# Substitutions in a minibinder against SdhE

A phenylalanine projects from a helix of the bacterial FAD assembly factor SdhE, offering a broad, nonpolar ring to a binding partner. The surface around it was the target of an 83-residue helical minibinder. All structures and changes in binding described here were computed rather than measured.

Target sequence: MSSKRKAILERYAWDRTQDEEELLIRAMMYHNPVELLMAFSREELKKTFLENLHRFDEKNLNFWKFALEVSDEEFNRYAEGNFRFGLRKFIG

Starting binder: MSHFARLARRLGFDIDELSPEELEAVAIDIAFLFYMNDDFAREVLRREGASSPAELLREVYREFRRELRENHGIDKYDGLGQN

The two are predicted to dock like this:
């Protein structure tokens, strides 16, 4: 793992977790996306995004869906696996 | 002038002075602001005469890729237009 990747992830270890997937999720929520796209592979970011859709608010979901070139079909397939959470979040 | 060039200028950048890495950063920042800042998105759609957010951003990214190709000799861009 490059030192740049490690430095980014360490910024989000406020609870001292060593779970790099959790740290990357936090980074995708809060970190500068240009730095993430340069430090992490698109495949890695896309996998983390699709497997953790419930962690992102609506605006963040739309941004990463666009930036990671997630198709509507692909997004809906993973969102159906998280439908319960997504539906609760947007019931208003 | 392209949508990409105008939007970059609104953010304080002259695309003619930017490296390929800086051009990418600006393109991603435009998309980020568009999705995350409702006032920015509304004003940009109005000013650019675009009817849909998705259409405008596709045009911006097409123009960004053209800039890379024409002025920097970069014919492909990872994750943003490879077919």
């Amino acid at each position: 793992m490059s030192s740049k990747r490690k430095a980014i992830l360490e910024r989000y270890a406020w609870d001292r977790t060593q779970d790099e997937e959790e740290l990357l999720i936090r980074a995708m929520m809060y970190h500068n996306p240009v730095e993430l796209l340069m430090a992490f592979s698109r495949e890695e970011l896309k996998k983390t995004f699709l497997e953790n859709l419930h962690r992102f608010d609506e605006k963040n979901l739309n941004f990463w869906k666009f930036a990671l070139e997630v198709s509507d079909e692909e997004f809906n397939r993973y969102a159906e696996g998280n439908f319960r959470f997504g539906l609760r979040k947007f019931i208003g | 002038m392209s949508h990409f060039a105008r939007l970059a200028r609104r953010l304080g950048f002259d695309i003619d002075e930017l490296s390929p890495e800086e051009l990418e950063a600006v393109a991603i920042d435009i998309a980020f602001l568009f999705y995350m800042n409702d006032d920015f998105a509304r004003e940009v759609l109005r000013r650019e005469g675009a009817s849909s957010p998705a259409e405008l951003l596709r045009e911006v990214y097409r123009e960004f890729r053209r800039e890379l190709r024409e002025n920097h000799g970069i014919d492909k861009y990872d994750g943003l237009g490879q077919n």

In the starting model, that ring, target Phe66, met Ala31 and Tyr35 from the binder's second helix and Leu57 and Tyr61 from its fourth. Binder Ala25, Ile28 and Phe32 covered a nonpolar patch formed by target Pro33, Val34, Leu37 and Phe63, while binder Met36 and Asp38 engaged target Lys59. Each variant was compared with the reference, the best design up to that point.

## Glycine 81 to asparagine

Changing binder glycine 81 to asparagine left predicted affinity essentially unchanged, and glycine was retained. This loop residue had only grazed target Glu69, so there was probably little to lose. The asparagine could not be placed reliably.

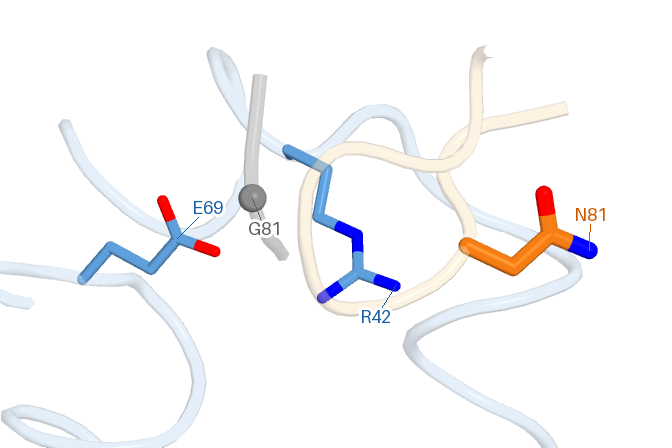
Glycine 81 to asparagine, overlaid on the reference pose, with the old residue gray, the new one orange and target Arg42 and Glu69 blue. Here and below, any dashes link polar atoms that lie close in one sampled model; the text goes by what most predictions agree on, which may be fewer bonds.

## Tyrosine 35 to arginine

The substitution of binder tyrosine 35 to arginine was predicted to destabilize the complex. The tyrosine had rested against target Asn62, Phe63 and Phe66. Arginine's position was uncertain, but a flexible, charged side chain is plausibly a poor replacement beside two phenyl rings.

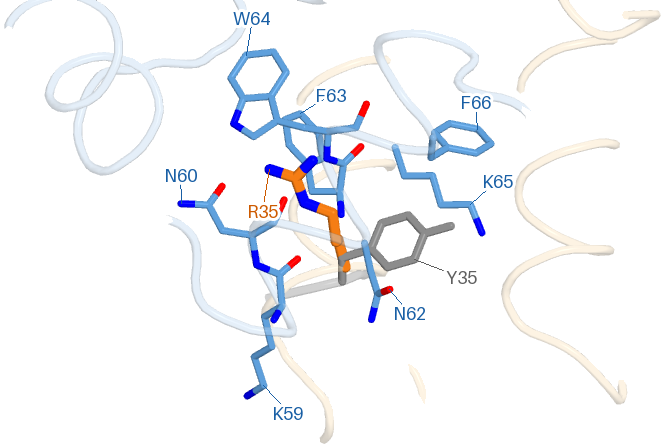
Tyrosine 35 to arginine, overlaid on the reference pose, with target residues including Asn62, Phe63 and Phe66.

## Methionine 36 to asparagine and aspartate 38 to glutamate

Together, methionine 36 to asparagine and aspartate 38 to glutamate gave a predicted loss. Binder Met36 had lain against target Lys59, with which Asp38, in the third helix, formed a salt bridge. Neither replacement was modelled with confidence, and their effects could not be separated here.

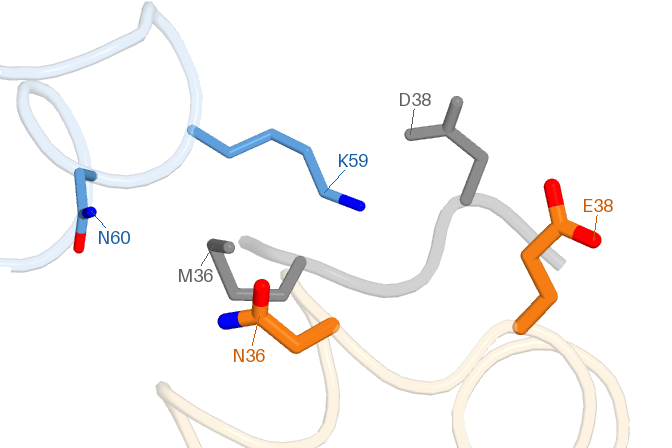
Methionine 36 to asparagine and aspartate 38 to glutamate, with target Lys59 and Asn60.

## Phenylalanine 32 to glutamine

The modelled interface deteriorated on changing binder phenylalanine 32 to glutamine. The ring had covered target Pro33 and Phe63. No dependable geometry emerged for glutamine, whose polar amide would presumably find little there to compensate for shedding water.

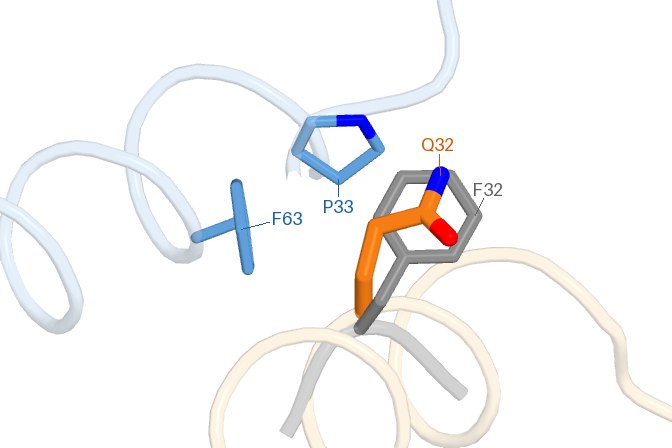
Phenylalanine 32 to glutamine, with target Pro33 and Phe63.

## Tyrosine 35 to serine and leucine 57 to tyrosine

Predicted affinity was lower when tyrosine 35 to serine was combined with leucine 57 to tyrosine. Both original binder residues had touched target Phe66, and the new arrangement was unresolved. Serine may have left a gap, or the bulkier Tyr57 may have crowded the site.

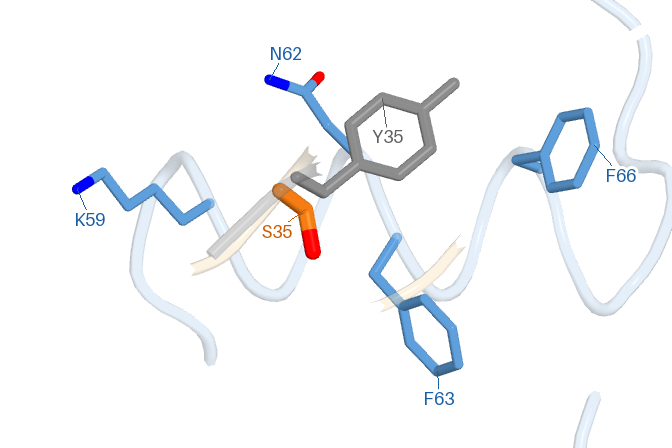
Tyrosine 35 to serine, overlaid on the reference pose, with target Lys59, Asn62, Phe63 and Phe66.

## Tyrosine 61 to arginine

The substitution of binder tyrosine 61 to arginine was predicted to stabilize the complex, and this variant became the reference. Tyrosine had simply leaned on target Phe66. Arginine kept that contact, donated a hydrogen bond to the Phe66 backbone and reached target Glu69. Elsewhere, binder Arg65 gained a salt bridge to Glu69, and binder Ile28 and Leu80 met target Ala67 and Val34, respectively.

Arginine carries a charged hydrogen-bond donor on a hydrocarbon stem, which probably suited this boundary between nonpolar and acidic surface.

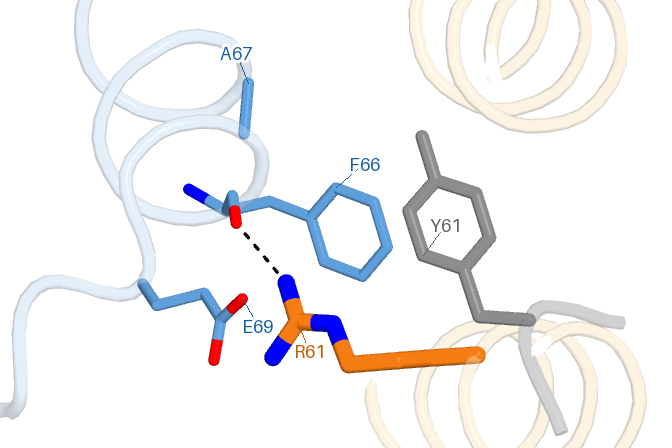
Tyrosine 61 to arginine, with target Phe66, Ala67 and Glu69.

## Arginine 61 to aspartate

Changing binder arginine 61 to aspartate produced a large predicted loss. Although its placement was uncertain, aspartate's short side chain cannot donate the hydrogen bond to target Phe66, and its negative charge may have repelled target Glu69.

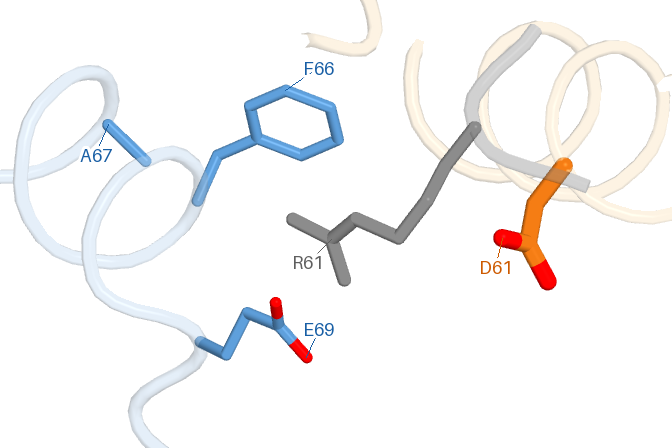
Arginine 61 to aspartate, overlaid on the reference pose, with target Phe66, Ala67 and Glu69.

## Arginine 65 to lysine

Arginine 65 to lysine, in the binder's fourth helix, lowered predicted affinity. Lysine preserved the salt bridge to target Glu69, and binder Asp78 even gained a backbone hydrogen bond to target Arg42. The contacts therefore did not explain the loss.

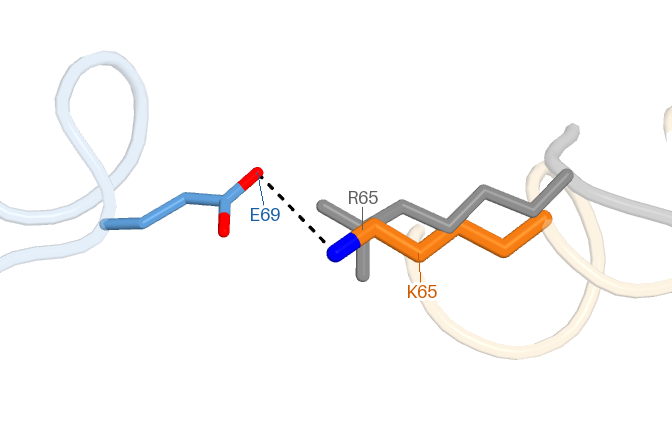
Arginine 65 to lysine, with target Glu69.

## Glutamine 82 to arginine

With binder glutamine 82 changed to arginine, the modelled interface deteriorated. Neither residue made lasting contact with SdhE from this loop position. However, binder Ala31 parted from target Phe63, and binder Leu80 from target Met38, suggesting an indirect effect.

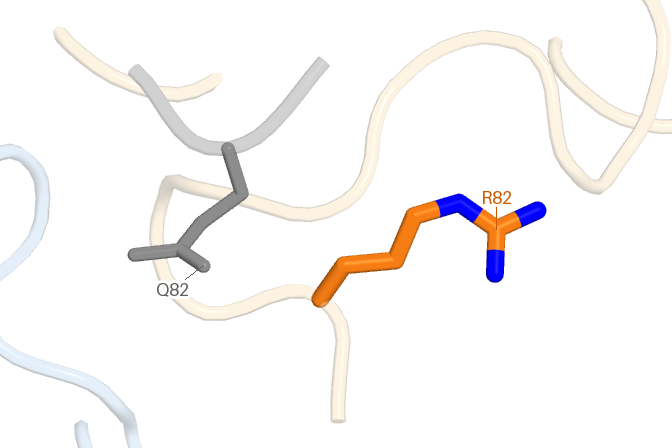
Glutamine 82 to arginine, with the reference binder overlaid on the new pose and no target residue close enough to show.

## Phenylalanine 32 to tyrosine and leucine 57 to valine

Pairing phenylalanine 32 to tyrosine with leucine 57 to valine brought a predicted gain, and both were carried into the new reference. Binder Tyr32 kept an aromatic ring against target Pro33 and Phe63, while the smaller Val57 still touched target Phe66.

The binder also shifted. His3, in its first helix, settled against Phe66 and formed hydrogen bonds to the backbone of target Phe66 and Ala67. In exchange, binder Ala25 left target Val34, and Ile28 left target Phe63 and Ala67. This repositioning may have supplied the gain, but neither substitution could be credited alone.

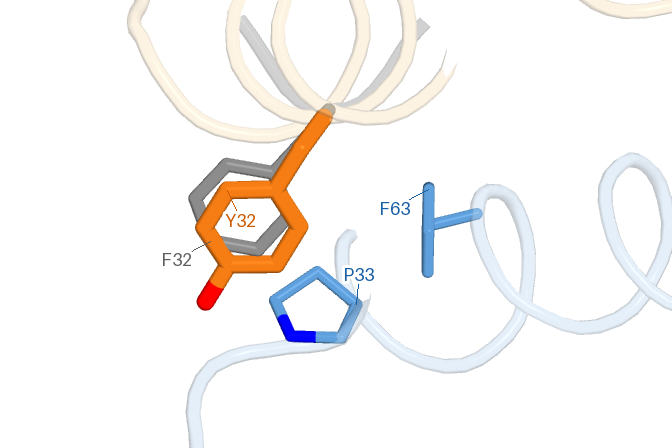
Phenylalanine 32 to tyrosine, with target Pro33 and Phe63.

## Aspartate 78 to asparagine

Aspartate 78 to asparagine made no appreciable difference to predicted affinity and was not kept. The aspartate, in a binder loop, had no persistent target partner, and asparagine only brushed target Arg42. The charge here apparently mattered little.

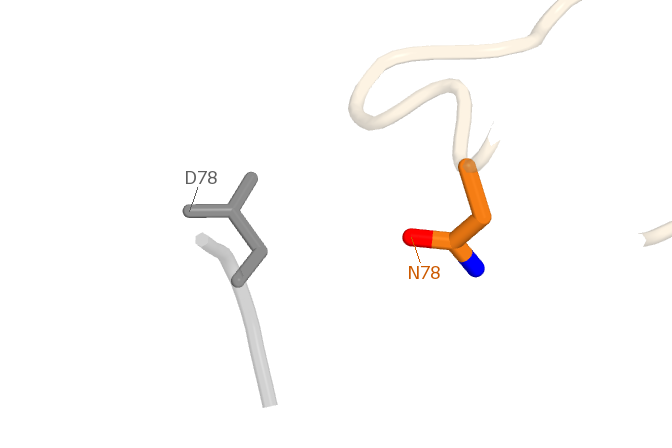
Aspartate 78 to asparagine, with the reference binder overlaid on the new pose and no target residue within drawing range.

## Arginine 61 to tryptophan

A predicted loss followed the change of binder arginine 61 to tryptophan. In the shifted reference, arginine only skimmed target Phe66, and tryptophan made fuller contact. Yet binder His3 lost its packing against Phe66 and both hydrogen bonds to the target backbone. The bulky indole seemingly cost more nearby than it gained locally.

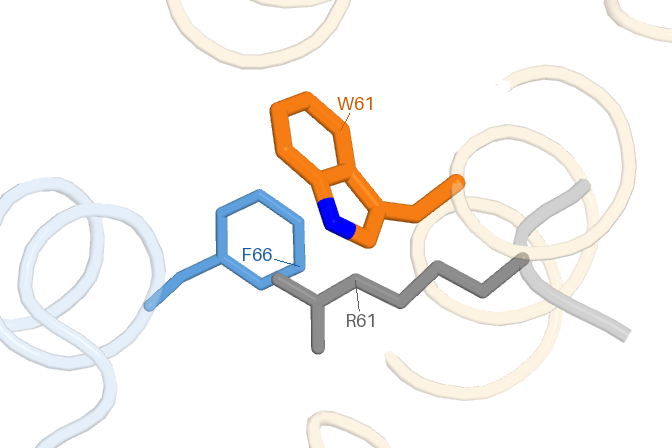
Arginine 61 to tryptophan beside target Phe66, with the reference binder overlaid on the new pose.

## Histidine 3 to tryptophan

Histidine 3 to tryptophan was predicted to destabilize the complex severely. Binder His3 had hydrogen-bonded to the target backbone and touched Phe66 and Glu69, whereas tryptophan found no stable contact. The binder moved, and its Phe4 lost target Leu37, Phe66 and Ala67. Contacts regained by binder Ala25, Ile28 and Arg61 apparently could not offset this release of the first helix.

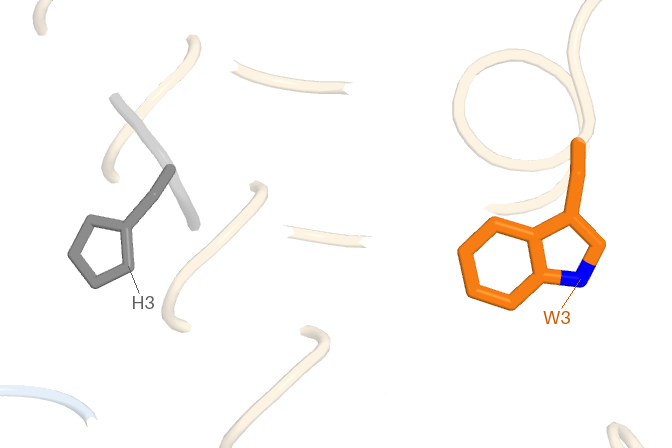
Histidine 3 to tryptophan, with the reference binder overlaid on the new pose and no target residue near enough to appear.

## Aspartate 38 to glutamate

On its own, binder aspartate 38 to glutamate made predicted affinity much lower. Glutamate retained the charge that had paired with target Lys59, but could not be positioned with confidence. Because it adds only one methylene group, the salt bridge may have depended on precise reach. This also fitted the earlier loss when Glu38 accompanied Asn36.

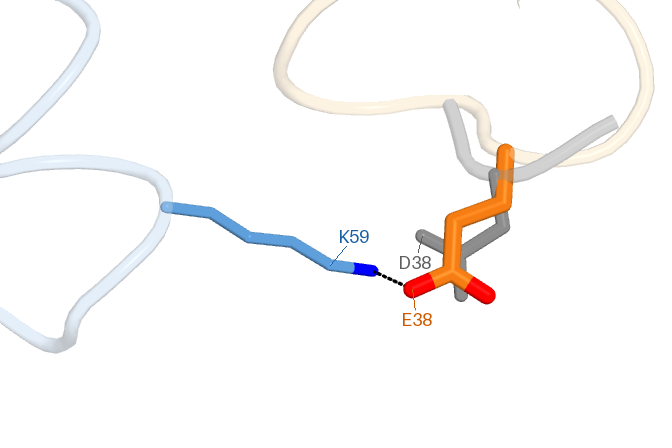
Aspartate 38 to glutamate, with target Lys59.

## Tyrosine 35 to leucine

The modelled interface deteriorated sharply on changing binder tyrosine 35 to leucine. Leucine had no well-defined placement where tyrosine had spanned target Asn62, Phe63 and Phe66. Taken with the arginine and serine variants, this suggested that the site favored a broad, flat ring and that hydrophobicity alone was insufficient.

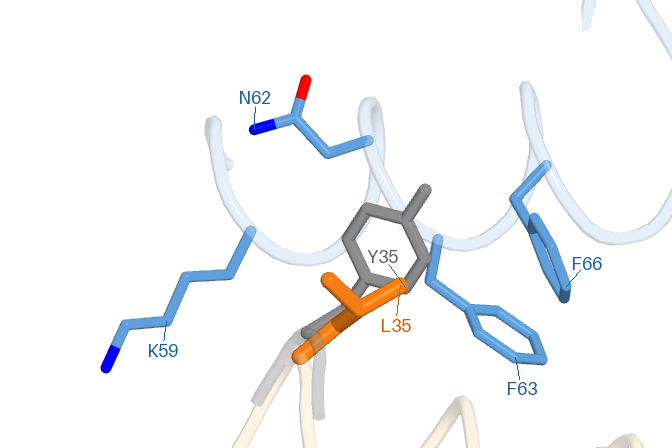
Tyrosine 35 to leucine, with target Lys59, Asn62, Phe63 and Phe66.

## Alanine 27 to leucine

Changing binder alanine 27 to leucine produced a large predicted gain, making this variant the reference. Alanine had made no sustained contact from the second helix, but leucine reached target Phe66. The binder shifted, restoring Ala25 against target Val34 and Ile28 against target Phe63 and Ala67, while His3 gave up its Phe66 packing and both hydrogen bonds to the target backbone. Fuller burial of nonpolar surface probably outweighed those losses.

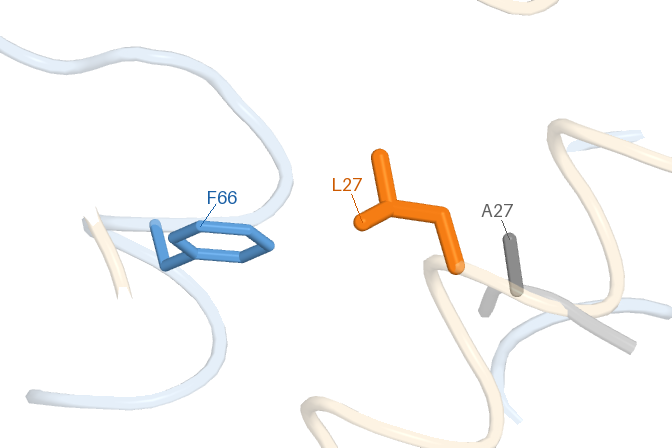
Alanine 27 to leucine, with target Phe66.

## Arginine 65 to lysine in the Leu27 background

In this reference, binder arginine 65 to lysine left predicted affinity about level, and arginine stayed. Both residues formed the salt bridge to target Glu69. The same substitution had earlier given a predicted loss, so its effect appeared to depend on the surrounding design.

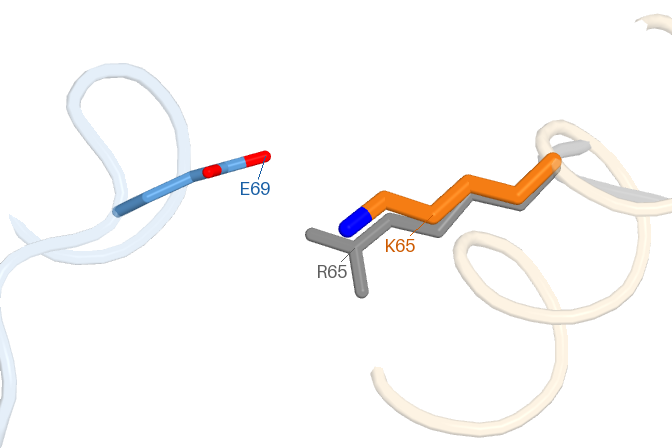
Arginine 65 to lysine, beside target Glu69.

## What the predictions favor against SdhE

The best design combined alanine 27 to leucine, phenylalanine 32 to tyrosine, leucine 57 to valine and tyrosine 61 to arginine. Its predicted affinity was far higher than that of the starting binder, and its interface was modelled with confidence.

Final binder: MSHFARLARRLGFDIDELSPEELEAVLIDIAYLFYMNDDFAREVLRREGASSPAELVREVRREFRRELRENHGIDKYDGLGQN

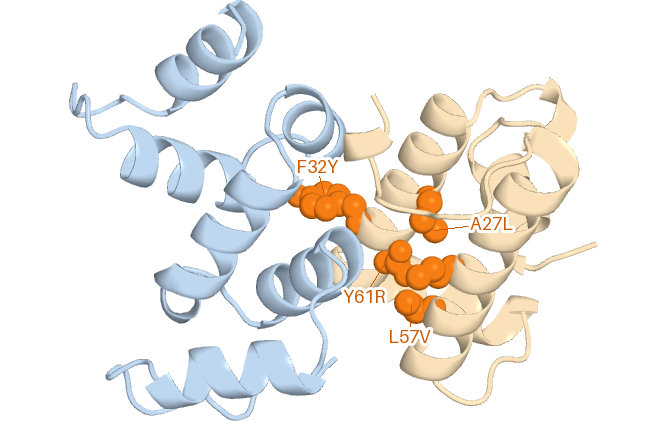
The final complex, with the target pale blue, the binder pale orange and side chains that differ from the start as orange spheres.

The predictions favored surrounding target Phe66 and Phe63 with nonpolar side chains, chiefly from the binder's second helix. That meant leucine's reach at position 27 and aromatic rings at 32 and 35, supported by Ala31 and, from the fourth helix, Val57. Binder Ala25, Ile28 and Leu80 extended the cover over target Val34, Leu37 and Met38, although those binder positions were never varied.

At the charged edges, the models preferred a short acid, binder Asp38, opposite target Lys59, and basic residues at 61 and 65 opposite target Glu69. Arginine served best at 61, where it could also hydrogen-bond to the target backbone, and was the safer choice at 65.

The changes to avoid were removing the ring at binder position 32 or 35, lengthening Asp38, placing an acid at 61, and introducing tryptophan at 3 or 61. Substitutions in the binder's terminal loop offered no predicted benefit.